The target is a STAS domain-containing protein from an unclassified Colwellia.

Target sequence: MSFTKREESNQKNGICVLDASPDMTIYCAANNLAEIKRYYAEFNHFELNLSDVEEIDSSGIQLLLALKQSATKDGKQVFLTAISNPVAEVMDVLNIRSHFDWIQPE

Starting binder sequence: NLDELIEEDFKKVRKLAKKSDKPKKLMLEIIFFPPDMSEKEKKEAVKGLKKDFPKLSEKDLKEVVELGIEISKRYGLKAKNIKN

Predicted structure:
């Protein structure tokens, strides 16, 4: 179980807020994709909270990159609001923070 | 449809991980191959992977390298070979 839509997400706001936990790995990649796809057509603005992600591998990174790329093609926005230390470490090794848009709450 | 391409990539990655006795390590390694590897660099990468993944055939190791290169090209990654 990796992505859960928050209650403050709704069609009237046009913003889908997704919380990921605990894993974004090959073992759950198909489920992660299926969960994101449930909401992808309904919203044009996505905010992903990865602060509770305990493990990530290349499949999780691919999912994030593919989502960002697909959203850009479709005129949608995807933002990262937070990342965990495991996610940050992989993103820094790959030098991909700049591939994403970020929202930093005060 | 990019969502369909992601499914195909996950299938390929899962197949390779299943053949390995170190699937977690393989899943981290596959994304580190830069998009502009020469044939010499690919051969060296396969040799290095063989040390870490002795149960994968040379054919499978070449597939790991090529898939990593494809991923890097698709998403514009600047993942580095960490050597040197």
């Amino acid at each position: 179980m990796s992505f859960t839509k928050r209650e403050e997400s709704n069609q009237k706001n046009g913003i889908c807020v997704l919380d990921a936990s605990p894993d974004m790995t090959i073992y759950c990649a198909a489920n992660n994709l299926a969960e994101i796809k449930r909401y992808y057509a309904e919203f044009n603005h996505f905010e992903l909270n990865l602060s509770d992600v305990e493990e990530i591998d290349s499949s999780g990174i691919q999912l994030l990159l593919a989502l960002k790329q697909s959203a850009t093609k479709d005129g949608k926005q995807v933002f990262l609001t937070a990342i965990s230390n495991p996610v940050a470490e992989v993103m820094d090794v790959l030098n991909i923070r700049s591939h994403f848009d970020w929202i930093q709450p005060e | 449809n990019l969502d369909e391409l992601i499914e195909e990539d996950f299938k390929k990655v899962r197949k390779l991980a299943k053949k390995s006795d170190k699937p977690k390590k393989l899943m981290l390694e596959i994304i580190f191959f830069p998009p502009d590897m020469s044939e010499k660099e690919k051969k060296e990468a396969v040799k290095g992977l063989k040390k870490d993944f002795p149960k994968l055939s040379e054919k499978d190791l070449k597939e790991v390298v090529e898939l990593g290169i494809e991923i890097s090209k698709r998403y514009g990654l600047k993942a580095k070979n960490i050597k040197n």

Every structure and binding outcome described here is a computational prediction, not a measurement.

## Trial 1: I31N

Q: The binder's Ile31, in a loop, rests against the target's Ser58, Ile61 and Leu94. What happens with a polar asparagine?

A: The swap is predicted to be harmless, and the starting design remains the incumbent, the best so far. Asn31 keeps Ser58 and Leu94 but loses Ile61, suggesting that this contact is dispensable.

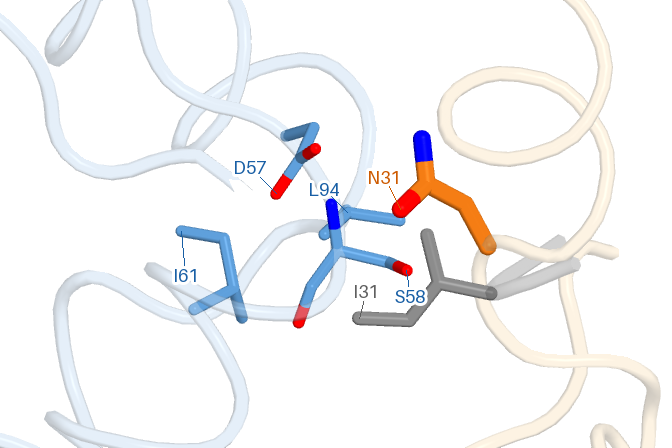
I31N, with the old side chain gray, the new one orange, and target residues Asp57, Ser58, Ile61 and Leu94 blue. Only one of the repeated predictions is pictured each time, with dashes for its possible hydrogen bonds; the text goes by what most predictions agree on, which may be fewer bonds.

## Trial 2: I6L

Q: Ile6, in the binder's first helix, touches the target's Leu33 and Ala66. Does its isomer leucine behave differently?

A: Predicted binding is much stronger, and I6L is carried forward. Leu6 keeps those neighbors and also reaches the target's Gln62 and Leu63. Leucine branches farther from the backbone, which probably fits this largely hydrophobic patch better and also suits a helix.

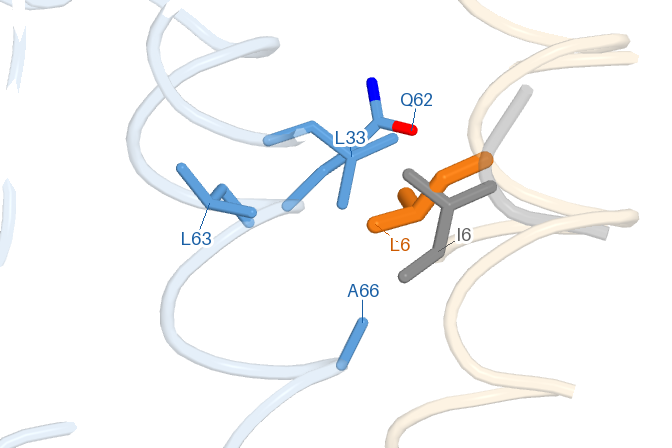
I6L beside target residues Leu33, Gln62, Leu63 and Ala66.

## Trial 3: R14F

Q: Farther along that binder helix, Arg14 grazes the target's Ile26 and Ala30. How does phenylalanine fare?

A: It is predicted to be harmful and is dropped. Phe14 lies against the target's Ile26 and Tyr27, but the binder's Val13 loses Ile26. A wholly nonpolar ring may be a poor match for this spot.

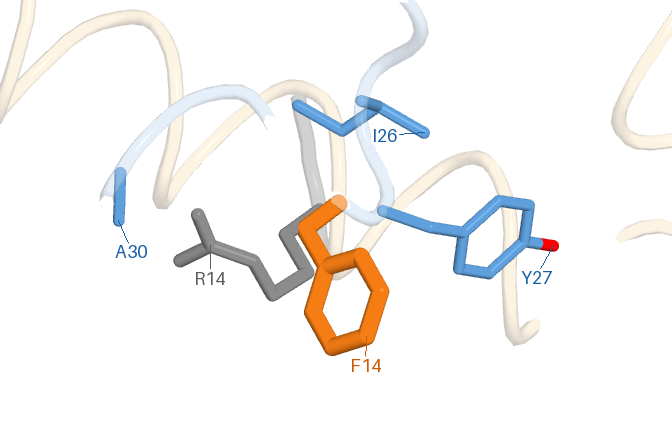
R14F with target residues Ile26, Tyr27 and Ala30.

## Trial 4: D9Q

Q: Asp9, also in the binder's first helix, only brushes the target's Gln62. What does a longer, neutral glutamine do?

A: Predicted binding is about the same, so the incumbent stays. Gln9 likewise only brushes Gln62, which may be why little changes. The binder's Leu28 leaves the target's Asp57 at no evident cost.

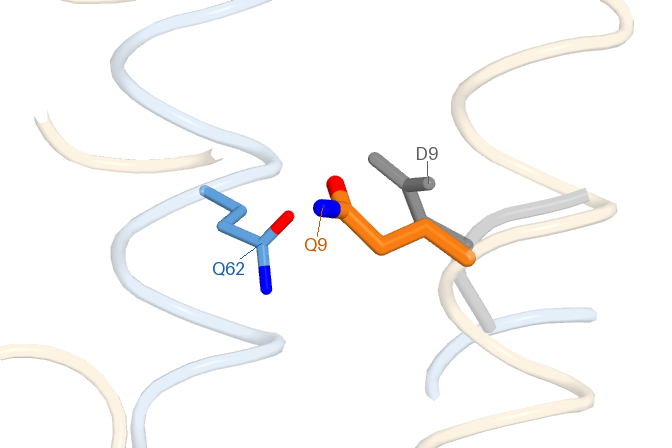
D9Q near the target's Gln62.

## Trial 5: G76T

Q: Gly76, in the loop after the binder's fourth helix, lightly touches the target's His99. What if it becomes threonine?

A: The swap is predicted to destabilize the complex severely, and Gly76 stays. The variant cannot be placed reliably on the target. The loop may need a backbone shape that glycine adopts easily and branched threonine resists.

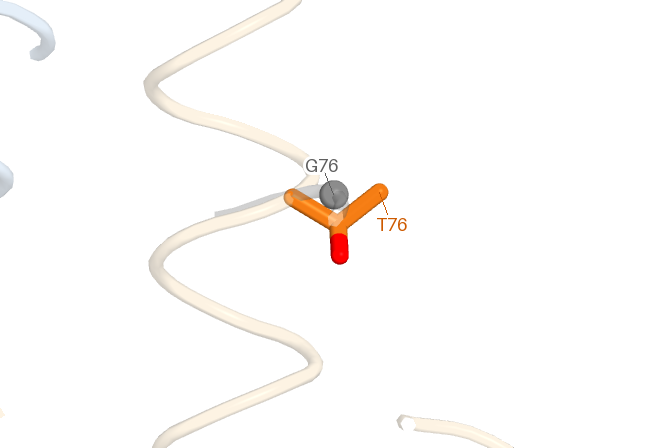
G76T laid onto the incumbent's pose, with no target residue close enough to draw.

## Trial 6: M27K

Q: Met27, in the binder's second helix, sits against the target's Ile26 and Asp57 and hydrogen-bonds through its backbone to Ser58. How does lysine compare?

A: Predicted binding is much weaker, so methionine stays. Lys27 keeps the same neighbors but loses the backbone-to-backbone bond with Ser58, and contacts around the target's Leu33 shift. Partly burying a charge probably disturbs this close fit.

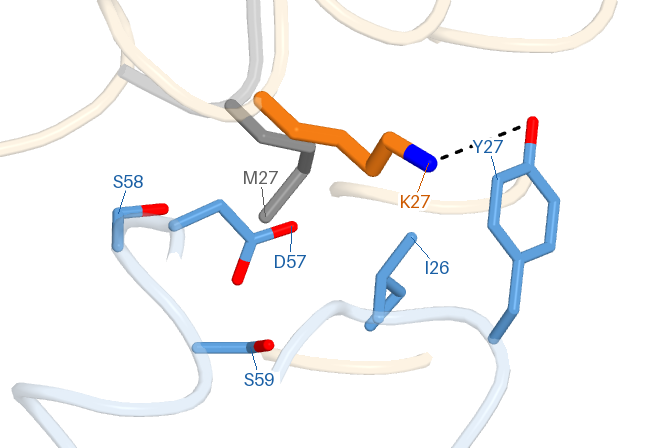
M27K among target residues Ile26, Tyr27, Asp57, Ser58 and Ser59.

## Trial 7: I30Y

Q: The binder's loop residue Ile30 skims the target's Ser58. What comes of a tyrosine here?

A: It is predicted to be helpful, and I30Y joins I6L in the incumbent. Tyr30 lies against the target's Ser58 and Ser59, hydrogen-bonding to both and to Gln62. The binder's Asp9 now bonds to Gln62 too. A ring with a polar tip seems to suit this polar patch, outweighing some contacts lost elsewhere.

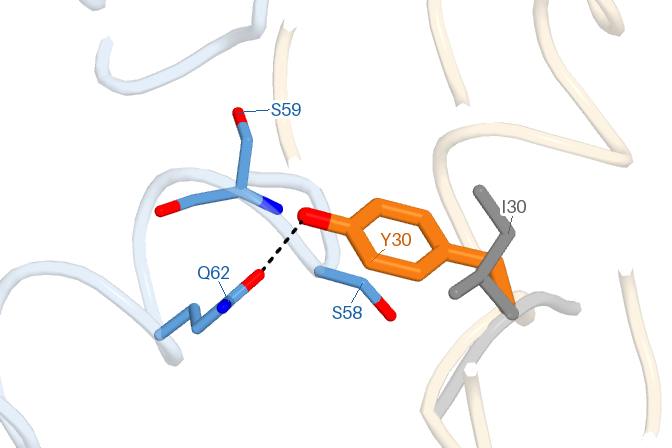
I30Y with target residues Ser58, Ser59 and Gln62.

## Trial 8: N81F

Q: Asn81, in the binder's tail, makes glancing contact with the target's Val93. Does a hydrophobic phenylalanine change anything?

A: The predicted effect is neutral, and the swap is not kept. Phe81 finds no lasting contact with the target, so its ring probably has little to contribute.

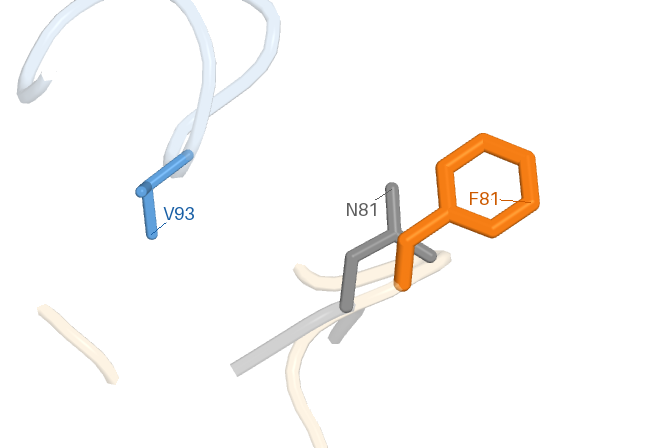
N81F near the target's Val93.

## Trial 9: E29K

Q: Glu29, in the binder's second helix, just reaches the target's Ser58. What does reversing its charge with lysine do?

A: Predicted binding is weaker, and the incumbent holds. Lys29 still hardly meets Ser58. Elsewhere, amid some gains, the binder's Phe32 loses the target's Val90, and its Tyr75 loses a hydrogen bond to the target's His99. The effect may be indirect, as local contacts don't explain it.

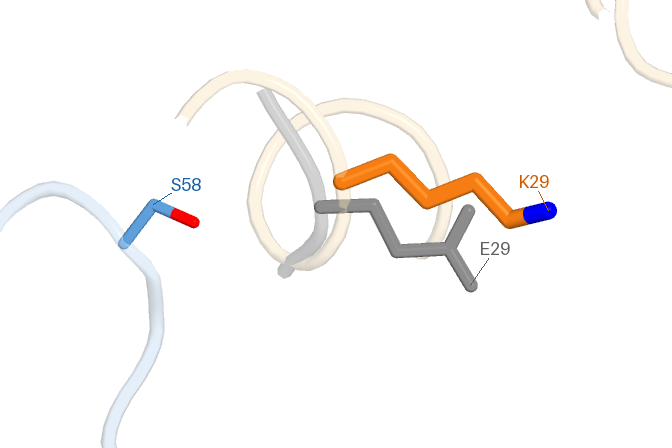
E29K beside the target's Ser58.

## Trial 10: L2E

Q: Near the binder's N-terminus, Leu2 nestles against the target's Leu33, Ala66, Leu67 and Ser70. How does a charged glutamate fare?

A: The swap is predicted to be harmless, though it is not adopted. Glu2 leaves the hydrophobic residues and meets the target's Gln69 and Ser70. A flexible chain end can plausibly move toward polar neighbors at little cost.

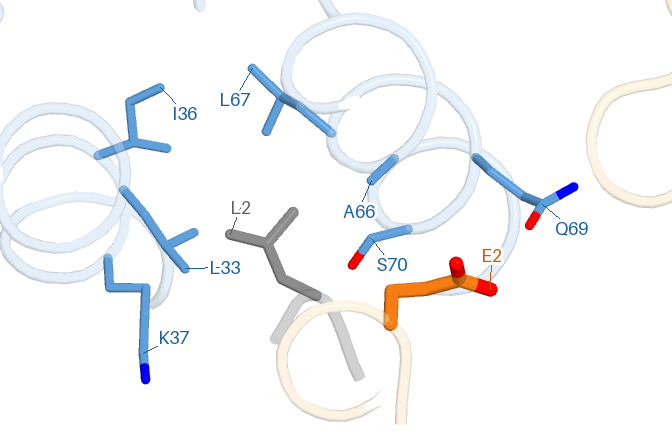
L2E with target residues including Leu33, Ala66, Leu67, Gln69 and Ser70.

## Trial 11: E29R

Q: Back at the binder's Glu29, with its faint contact to the target's Ser58, what about arginine?

A: This is predicted to destabilize the complex, so Glu29 stays. Arg29 remains marginal to Ser58, and the binder's Phe32 again loses the target's Val90. Since lysine and arginine fare alike, charge is a likely cause, perhaps acting within the binder.

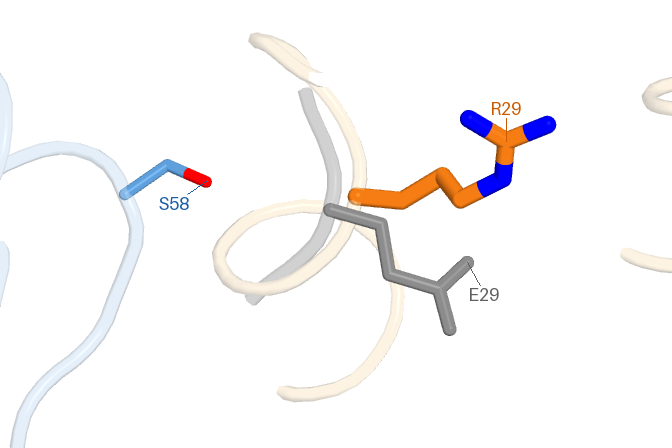
E29R beside the target's Ser58.

## Trial 12: D9N

Q: In the incumbent, the binder's Asp9 hydrogen-bonds to the target's Gln62. What happens with asparagine, its neutral counterpart?

A: The swap is predicted to be harmful and is set aside. Asn9 loses that bond, and the binder's Tyr30 parts from the target's Ser59. Asp9 may support a polar network that arrives with Tyr30, which would explain why D9Q, tried without Tyr30, costs nothing.

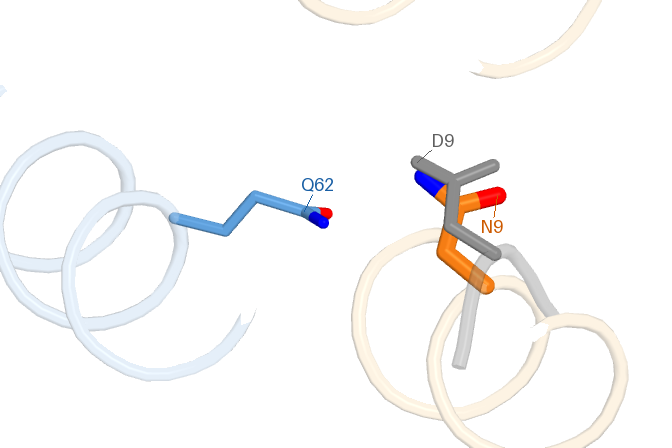
D9N near the target's Gln62.

## Trial 13: L2T

Q: The binder's Leu2 spans the target's Leu33, Ala66, Leu67 and Ser70. What if it shrinks to threonine?

A: Predicted binding is essentially unchanged, and Leu2 stays. Thr2 touches only Ala66. Together with L2E, this suggests that leucine's contacts here add little, however extensive they look.

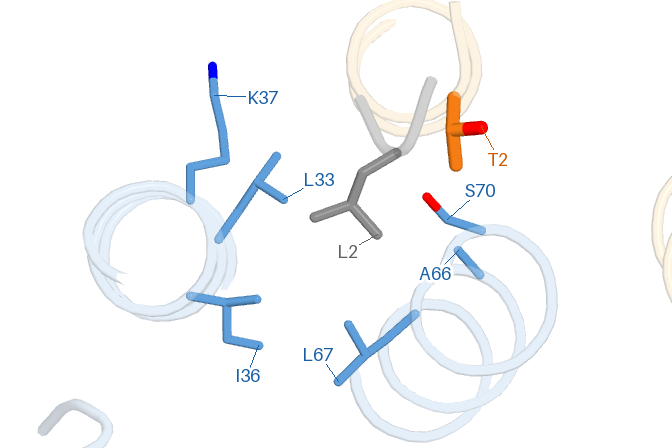
L2T with target residues including Leu33, Ala66, Leu67 and Ser70.

## Trial 14: Y75T

Q: Tyr75, in the binder's fourth helix, covers the target's Leu65, Ala66 and Gln69, and its backbone hydrogen-bonds to His99. How does threonine compare?

A: Predicted binding is far weaker, so tyrosine stays. Thr75 retains Leu65 and makes a backbone hydrogen bond to Gln69, but loses Ala66 and His99. The binder's Ile31 and Phe32 also lose hydrophobic contacts. Threonine is probably too small to cover this stretch of target helix.

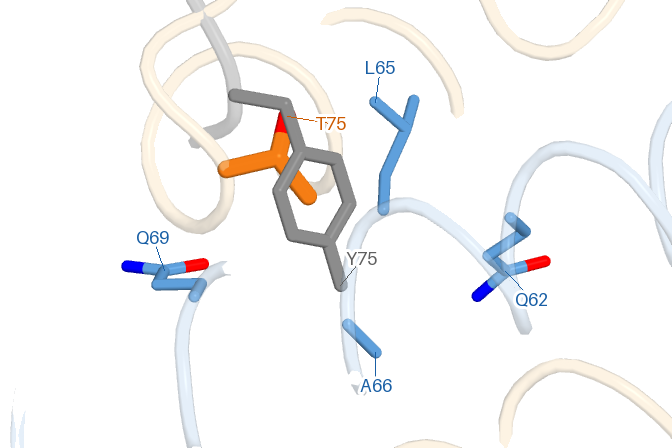
Y75T against target residues Gln62, Leu65, Ala66 and Gln69.

## Trial 15: Y75K

Q: What if a long, flexible lysine replaces the binder's Tyr75 over the target's Leu65, Ala66 and Gln69?

A: It is predicted to be very harmful and is discarded. No trustworthy arrangement of the complex emerges. With both substitutes faring badly, the site seems to need a broad, largely nonpolar surface such as a ring.

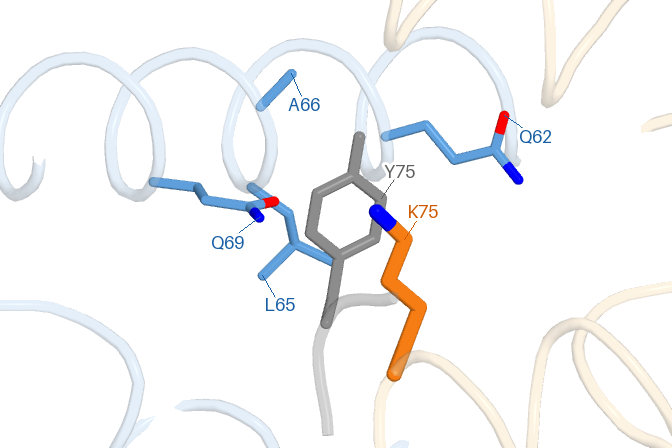
Y75K with target residues Gln62, Leu65, Ala66 and Gln69.

## Trial 16: R14Y

Q: The binder's Arg14 now rests on the target's Ile26. What does tyrosine do there?

A: Predicted binding holds level, and the incumbent stands. Tyr14 meets the target's Ile26 and Tyr27, just as Phe14 does. Its hydroxyl may make the ring more tolerable, though the incumbent has also changed between these trials.

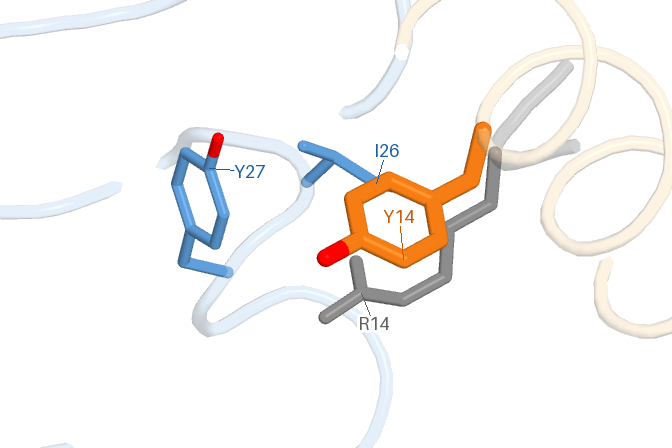
R14Y beside target residues Ile26 and Tyr27.

## Trial 17: F10K

Q: Phe10, in the binder's first helix, presses against the target's Ile26, Ala29 and Ser59. What follows from a swap to lysine?

A: The swap is predicted to destabilize the complex greatly, so Phe10 stays. The variant's position on the target is too uncertain to read contacts from. Lysine presumably removes hydrophobic packing and puts a charge among mostly nonpolar neighbors.

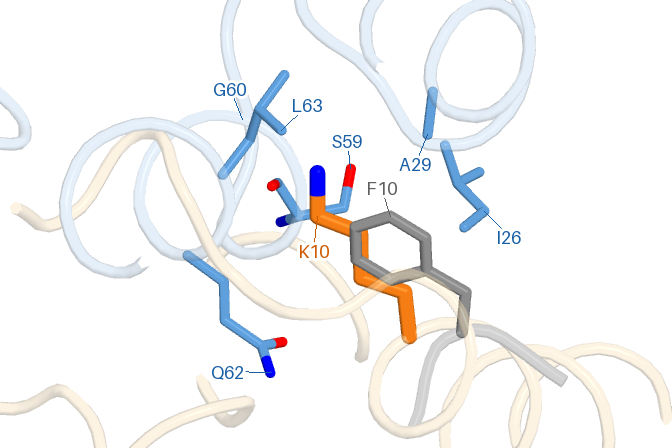
F10K laid onto the incumbent's pose, with target residues including Ile26, Ala29 and Ser59.

## Trial 18: V13E

Q: One helical turn along the binder, Val13 has only slight contact with the target's Ile26. How does glutamate fare?

A: It is predicted to stabilize the complex, and V13E is kept. Glu13 settles against Ile26 and hydrogen-bonds to the target's Gln62. The binder's Asp9, Leu28 and Tyr30 give up hydrogen bonds, while its Phe10 regains the target's Leu33. Glutamate's length probably lets it serve a nonpolar and a polar neighbor at once.

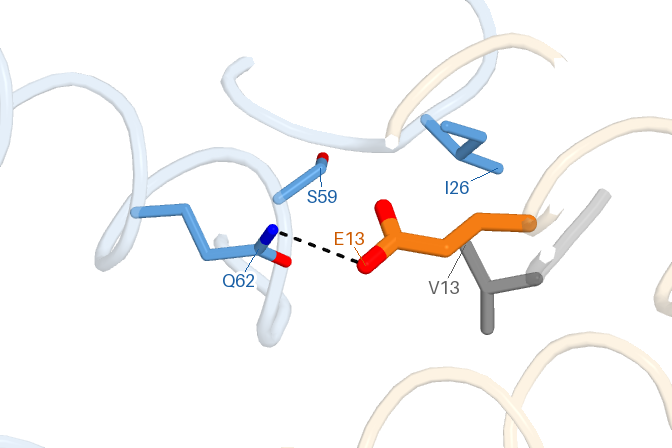
V13E with target residues Ile26, Ser59 and Gln62.

## The best design

The best design is I6L+I30Y+V13E, with predicted binding much stronger than that of the starting binder.

Final sequence: NLDELLEEDFKKERKLAKKSDKPKKLMLEYIFFPPDMSEKEKKEAVKGLKKDFPKLSEKDLKEVVELGIEISKRYGLKAKNIKN

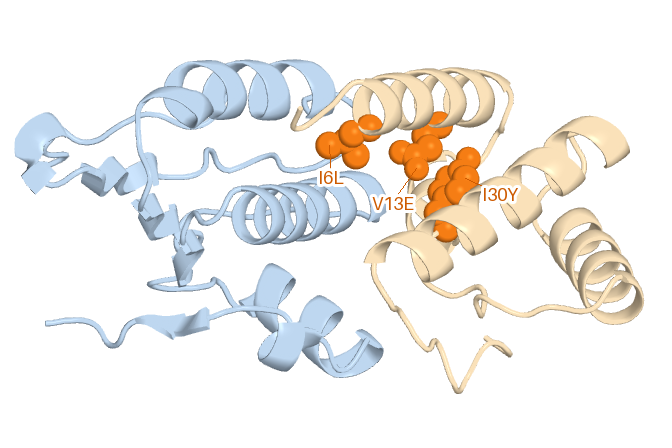
The whole final complex, with the target pale blue, the binder pale orange, and the side chains changed by I6L+I30Y+V13E as orange spheres.

## What this target wants

The predictions favor well-fitted, largely hydrophobic side chains at the binder's main anchors. Leu6 meets the target's Leu33 and Leu63, Phe10 its Ile26 and Ala29, Met27 its Ile26 and Asp57, and Tyr75 its Leu65, Ala66 and Gln69. Around the target's polar Ser58, Ser59 and Gln62, they favor side chains that combine reach with hydrogen bonding, as the binder's Tyr30 and Glu13 do.

Binder positions 2, 31 and 81 tolerate the swaps tried, and position 14 accepts arginine or tyrosine, while phenylalanine there is disfavored. The predictions also argue against lysine at binder positions 10, 27 and 75, threonine in place of Tyr75 or Gly76, a positive charge at 29, and asparagine at 9 while Asp9 bonds to the target's Gln62.